The nanobody covered a mostly helical surface of its target, a bacterial helix-turn-helix conjugative transposon-like domain-containing protein. Aliphatic and aromatic side chains lay there alongside polar and charged ones, within reach of all three binding loops (CDR1 to CDR3). All structures and binding effects described here were computed, not measured.

Target sequence: MTTKKFDSDFDERGLLPYPVIVAATKGDPDAMKIVLQNYDAQIAALSVRKYRDERGNTYFGIDEDIRDRLRSRLIRAVLDFQF

Starting nanobody: QVQLVQSGGGLVQAGGSLRLSCAASVRIFLILRMGWYRQAPGKQRELVADILLLGLTKYADSGKGRFTISRDNAKNTVYLQMNRLKPEDTAVYYCHADILSDPDNLAWGQGTQVTVSS

Predicted starting complex, target first:
Amino acid sequence: MTTKKFDSDFDERGLLPYPVIVAATKGDPDAMKIVLQNYDAQIAALSVRKYRDERGNTYFGIDEDIRDRLRSRLIRAVLDFQF
Amino acid sequence: QVQLVQSGGGLVQAGGSLRLSCAASVRIFLILRMGWYRQAPGKQRELVADILLLGLTKYADSGKGRFTISRDNAKNTVYLQMNRLKPEDTAVYYCHADILSDPDNLAWGQGTQVTVSS
């Protein structure tokens, strides 16, 4: 039986709920997942690279190595916060 | 790559207020933290206030209760409201940012002089 551990409703300024933030700073994996999900689109956008095929055409794709590094930096920043 | 443009500052009498602004240049990025350091003549640069990605704030004891940091995410701008200023607050104030998309570079603003006369 699946239960919702956190209320993910944002406040009127669009910020994550304080209990989610506090739990994430303490290493709670469900809270950290909510934090990461909140920034997924922004991290993906930062991970876009321009590629060229052999014909010289340009296309855009996500560089998964960049994306993984950015996710890790976000996780580290959250875990390093000291109250 | 990321440029921080500061505004505000100047000369004010003790007891007065100033508001400093720091705008980040527009790029696709995520700001992990932004905030302010200050450096008085002959002293080391010291933290004044930080605001972190999740909205958490941190203040140095020297300004706690008098200074307020805030952020406008749509403009990538932070503000430092400084109230009840003292001559000891006289310094060059530097904004800084830790940008997620630029892990090798902590960005700094150009510096803004704040002078508080007695």

Both chains were numbered sequentially, without an antibody numbering scheme. Each variant was built on and compared with the current lead, initially the starting design. All mutations were in the binder.

## Variant 1

When Leu32Phe and Leu53Tyr were modeled, the complex was destabilized. Leu32 in CDR1 had rested against the target's Arg73, Leu74 and Ala77, and Leu53 in CDR2 against its Tyr39. No reliable pose emerged, perhaps because one or both rings were too bulky.

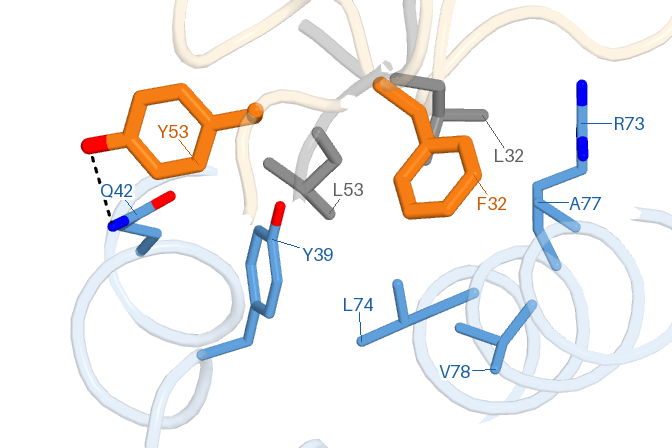
Leu32Phe and Leu53Tyr near target Tyr39 and Leu74, with old side chains gray, new ones orange and target residues blue. These views use one predicted model apiece and draw its polar contacts as dashes; only those that persist from model to model count as bonds in the text.

## Variant 2

With Phe29Met, Leu53Arg and Leu100Phe, the predicted verdict was impaired binding. Phe29 had grazed the target's Leu46, while Leu100 in CDR3 had lain against its Leu70 and Arg73. The binder could not be placed confidently, possibly because charge suited position 53 poorly.

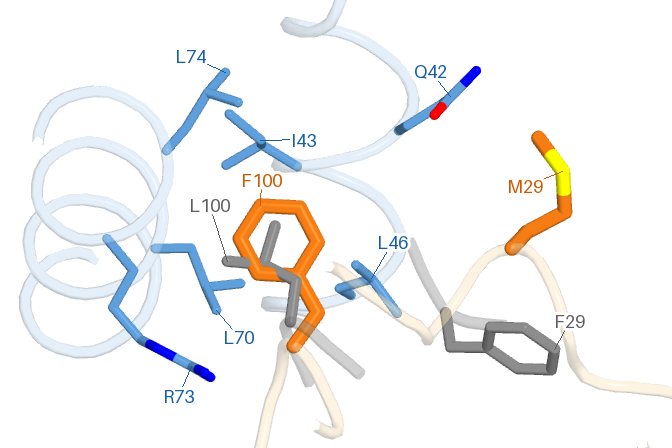
Leu100Phe and Phe29Met near target Leu46, Leu70 and Arg73.

## Variant 3

Leu54Ile and Leu100Phe left the predicted hold neither tighter nor looser. Phe100 extended its reach to the target's Ile43, Leu46 and Leu74, whereas Ile54 kept Tyr39 and Val78 but lost Ile21 and Val35. Binder Leu53 gained a backbone hydrogen bond to Tyr39. Gains and losses may have canceled.

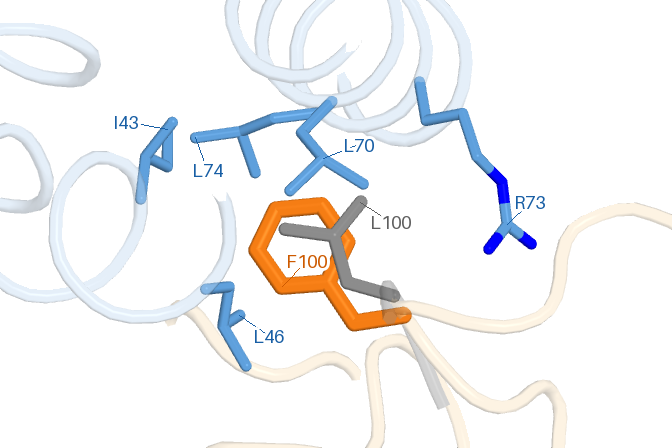
Leu100Phe near target Ile43, Leu46 and Leu74.

## Variant 4

Modeling Ile28Arg and Leu32Ala destabilized the complex. Ile28 in CDR1 had only brushed the target's Leu46, and alanine offered less nonpolar surface than leucine to its Leu74 and Ala77. Without a dependable pose, the cause remained uncertain.

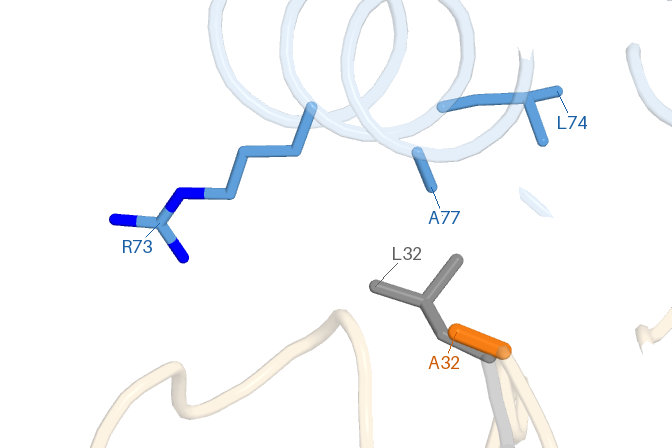
Leu32Ala near target Arg73, Leu74 and Ala77.

## Variant 5

Introducing Leu32Arg and Leu54Val was predicted to impair binding. The former put positive charge near the target's Arg73, and the latter shortened a side chain that had met its Ile21, Val35, Tyr39 and Val78. Either could explain why no convincing pose was found.

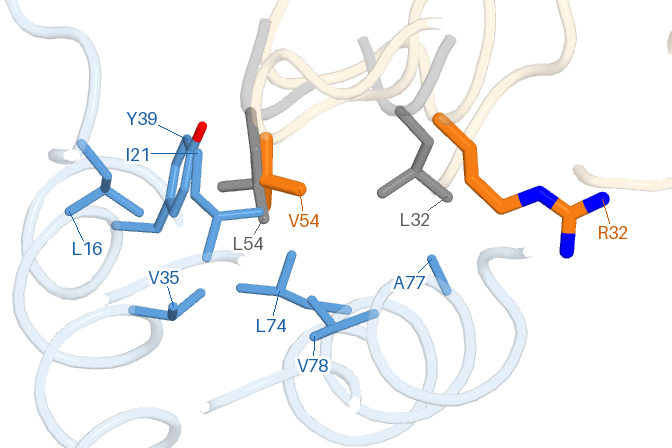
Leu54Val and Leu32Arg near target Val35, Tyr39 and Leu74.

## Variant 6

Arg33Tyr left the computed hold about the same. Arg33 in CDR1 had lacked a steady partner, while tyrosine met the target's Phe81 and hydrogen-bonded to the backbone of its Ala77. The contacts did not explain the absence of a gain.

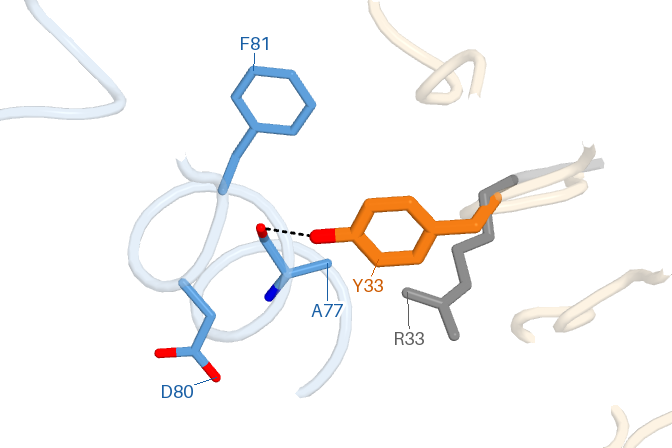
Arg33Tyr near target Ala77, Asp80 and Phe81.

## Variant 7

When Asp104Asn was modeled, the complex was essentially unaffected. The mutation removed a negative charge from CDR3, but neither side chain steadily engaged the target.

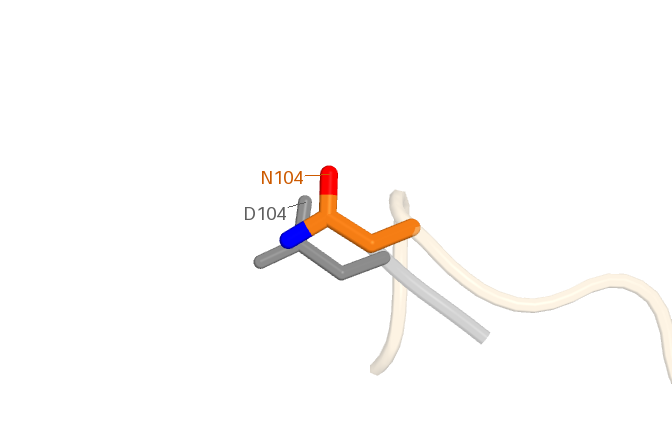
Asp104Asn, with no target residue close enough to be drawn.

## Variant 8

For Ser101Thr, the predicted verdict was no change. Serine had skimmed the target's Leu46, Leu70 and Arg73. Threonine, larger by a methyl group, settled against Leu46, but binder Leu100 lost its packing with Arg73. The starting design remained the current lead.

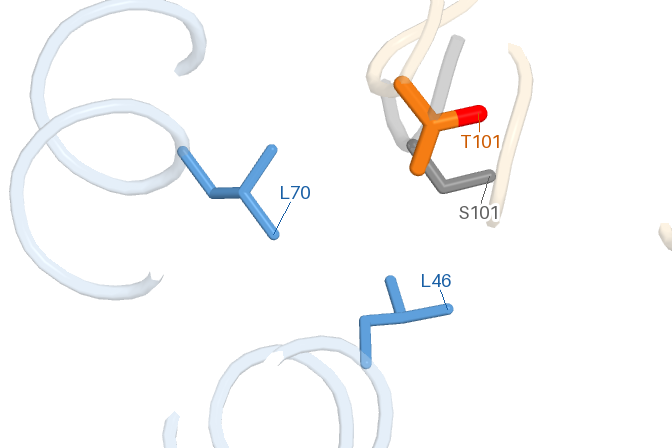
Ser101Thr near target Leu46 and Leu70.

## Variant 9

Leu30Ile, Gly55Ser and Asp104Asn tightened the predicted hold. The pose shifted, and Asn104 now lay against the target's Arg73 and hydrogen-bonded to it. Ile30 in CDR1 kept Tyr39 and Gln42 but released Leu46, while Ser55 in CDR2 brushed Tyr18 and Ile21.

Elsewhere in CDR2, Asp50, Leu52 and Lys58 gained contact with the target's Phe81, Val78 and Phe83, respectively, while Leu54 left Ile21 and Tyr39. Asp104Asn alone had been neutral, so the benefit probably required at least one other mutation. This variant became the current lead.

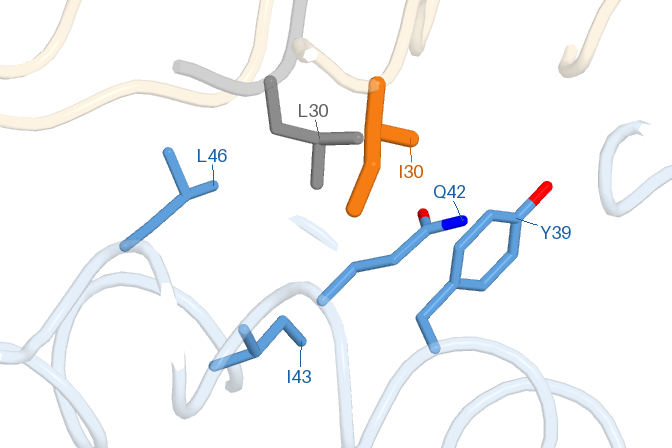
Leu30Ile near target Tyr39, Gln42 and Leu46.

## Variant 10

When Arg33Gln, Ser55Pro and Ser101Ala were modeled, the complex was greatly destabilized. Pro55 met the target's Tyr18, but Gln33 only grazed Phe81, which Arg33 had engaged in the current lead, and Ala101 merely brushed Leu70. The pose moved, separating binder Asp50 from Phe81 and Leu52 from Val78. Looser packing around Phe81 plausibly contributed.

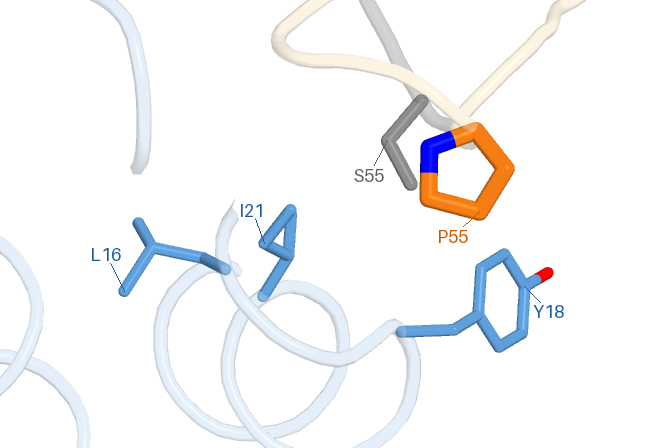
Ser55Pro near target Leu16, Tyr18 and Ile21.

## Variant 11

Ile30Met and Asn104Leu were predicted to impair binding. Methionine lost the target's Tyr39 and only skimmed Gln42 and Leu46. Leu104, lacking a polar side chain, lost the hydrogen bond to Arg73, and binder Leu100 also left that residue. New contacts from binder Phe29 to Gln42 and Leu100 to Leu46 apparently did not compensate.

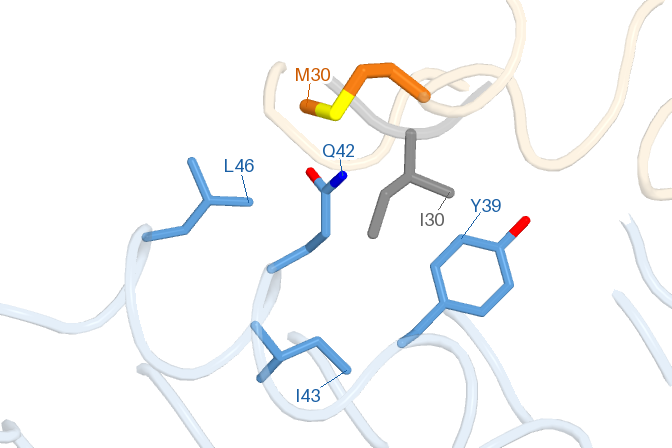
Ile30Met near target Tyr39, Gln42 and Leu46.

## Variant 12

Leu32Met and Leu56Asn made the computed hold much looser. Leu56 in CDR2 had nestled among the target's Tyr18, Ile21, Val22 and Phe81, a hydrophobic patch likely to suit an amide poorly. No trustworthy pose remained, and the flexible Met32 may also have contributed.

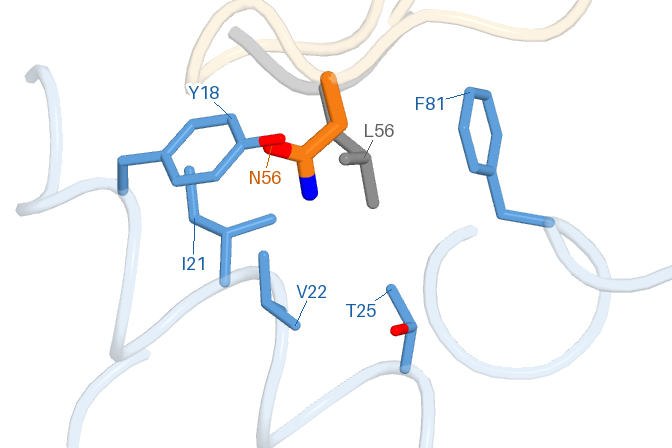
Leu56Asn near target Tyr18, Ile21 and Phe81, with the variant laid onto the earlier design's pose.

## Variant 13

Modeling Ser55Trp and Leu56Phe severely destabilized the complex. Adjacent rings replaced smaller side chains facing the target's Tyr18 and Ile21, and no reliable pose was obtained. Crowding was plausible, suggesting that hydrophobicity alone was insufficient here.

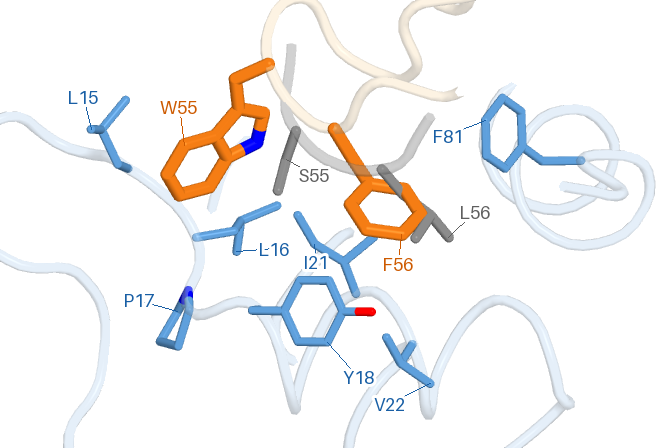
Leu56Phe and Ser55Trp near target Tyr18, Ile21 and Phe81.

## Variant 14

With Arg33Tyr introduced into the current lead, the predicted verdict was improvement. Both side chains lay against the target's Phe81, so the contacts alone did not explain the gain. The same mutation had been neutral in variant 6, and the ring may have fitted better in the shifted pose. This variant became the current lead.

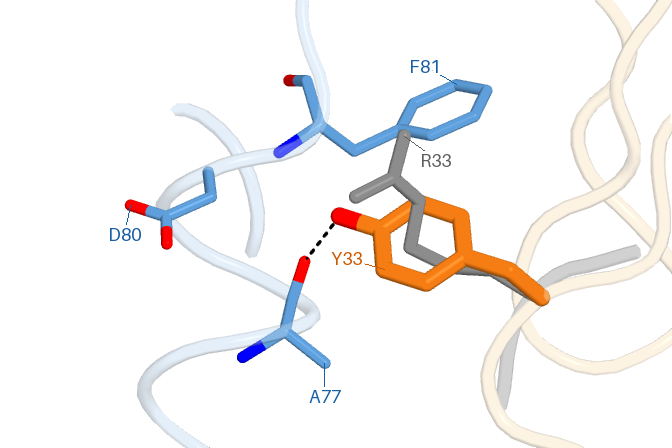
Arg33Tyr beside target Ala77, Asp80 and Phe81.

## Variant 15

Leu53Gln loosened the predicted hold sharply. Leucine had leaned on the target's Tyr39, whereas glutamine yielded no credible pose. Together with the tyrosine and arginine variants, this isolated mutation suggested that the site needed a compact, nonpolar side chain.

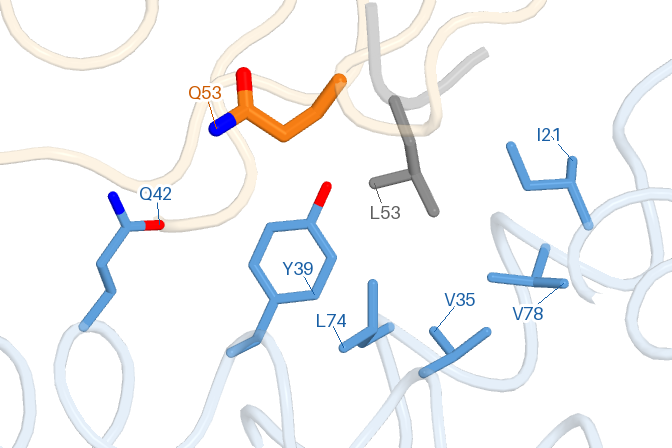
Leu53Gln near target Ile21, Tyr39 and Leu74.

## Variant 16

When Leu32Phe, Asp50Lys and Leu54Asp were modeled, the complex was strongly destabilized. Leu32 had contacted the target's Leu74 and Ala77, Asp50 its Phe81, and Leu54, faintly, its Leu15. With no dependable pose, the effects of added bulk, reversed charge and new charge could not be separated.

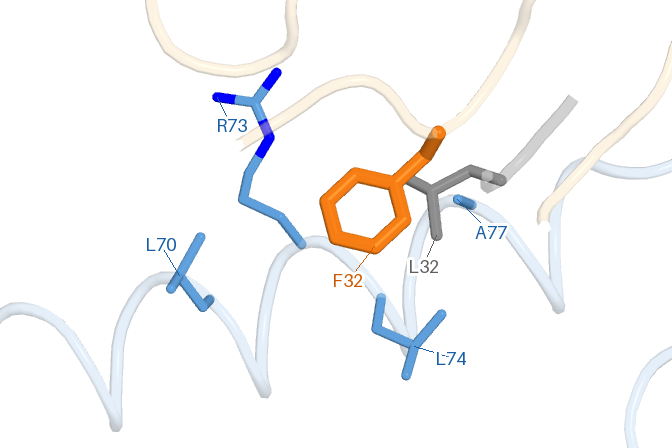
Leu32Phe near target Arg73, Leu74 and Ala77.

## Variant 17

Phe29Pro and Met34Glu were predicted to improve binding. Phe29 had rested on the target's Leu46, while proline only grazed Gln42. Neither residue at position 34 steadily touched the target, and binder Asp50 lost Phe81. The contacts did not explain the gain, although proline may have stiffened CDR1. Both mutations entered the current lead.

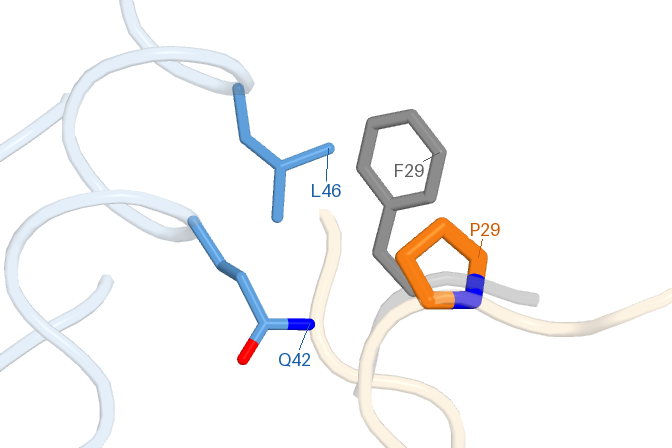
Phe29Pro near target Gln42 and Leu46.

## Variant 18

Leu32Thr, Ser55Arg and Asp102Ile left the predicted hold about unchanged. Arg55 lay against the target's Tyr18 and Ile21 and hydrogen-bonded to its Leu16 backbone, while Thr32 only brushed Leu74 and Ala77. In CDR3, Ile102 traded a salt bridge with Arg69 and contact with Ile66 for packing against Arg69 and Leu70.

Binder Asp50 and Lys58 gained the target's Phe81 and Gln82, respectively, but Tyr33 lost its packing with Ala77 and the hydrogen bonds it had by then formed to the Ala77 and Phe81 backbone. These exchanges apparently balanced, and the mutations were not retained.

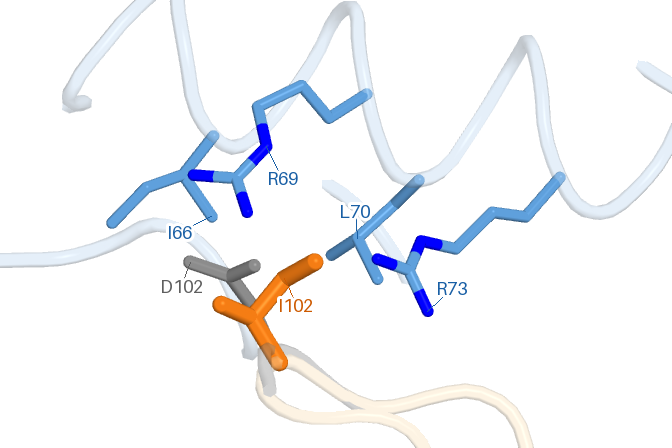
Asp102Ile near target Ile66, Arg69 and Leu70.

## What the predictions favored

The best design was variant 17, carrying Phe29Pro, Leu30Ile, Arg33Tyr, Met34Glu, Gly55Ser and Asp104Asn. It had a confidently modeled interface and was predicted to bind far better than the starting design.

Final nanobody: QVQLVQSGGGLVQAGGSLRLSCAASVRIPIILYEGWYRQAPGKQRELVADILLLSLTKYADSGKGRFTISRDNAKNTVYLQMNRLKPEDTAVYYCHADILSDPNNLAWGQGTQVTVSS

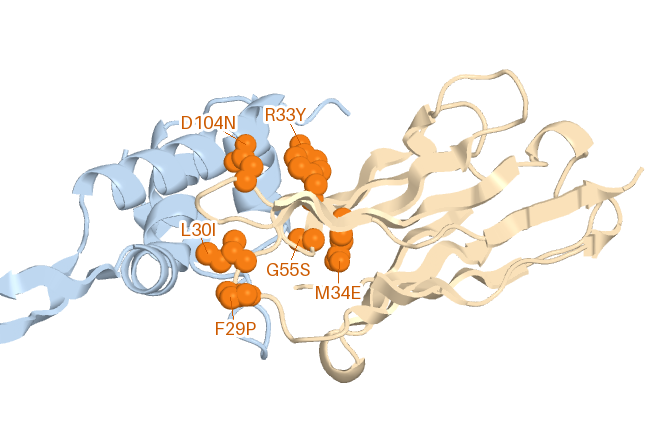
The final complex, with the target pale blue, the binder pale orange and side chains differing from the start as orange spheres.

The predictions favored medium-sized aliphatic side chains over the target's hydrophobic surface. In CDR2, Leu52 covered the target's Ile21, Val78 and Phe81, Leu53 its Ile21, Tyr39 and Leu74, and Leu56 the patch around Tyr18, Val22 and Phe83. In CDR1, Ile30 met Tyr39 and Gln42, and Leu32 met Leu74 and Ala77. In the shifted pose, tyrosine was favored at position 33, where it combined packing with hydrogen bonds to the target's Ala77 and Phe81 backbone.

CDR3 paired nonpolar with polar contacts. Leu100 covered the target's Ile43, Leu70 and Arg73, while Asn104 and the Ser101 backbone hydrogen-bonded to Arg73. Asp102 formed a salt bridge with Arg69, although one variant lost it at no net predicted cost.

The clearest substitution to avoid was a polar residue at position 53. The predictions also discouraged rings at positions 32 and 53, alanine, methionine or arginine at 32, asparagine or phenylalanine at 56, proline or tryptophan at 55, and leucine at 104. Those warnings were less certain, because each arose from mutations made in combination.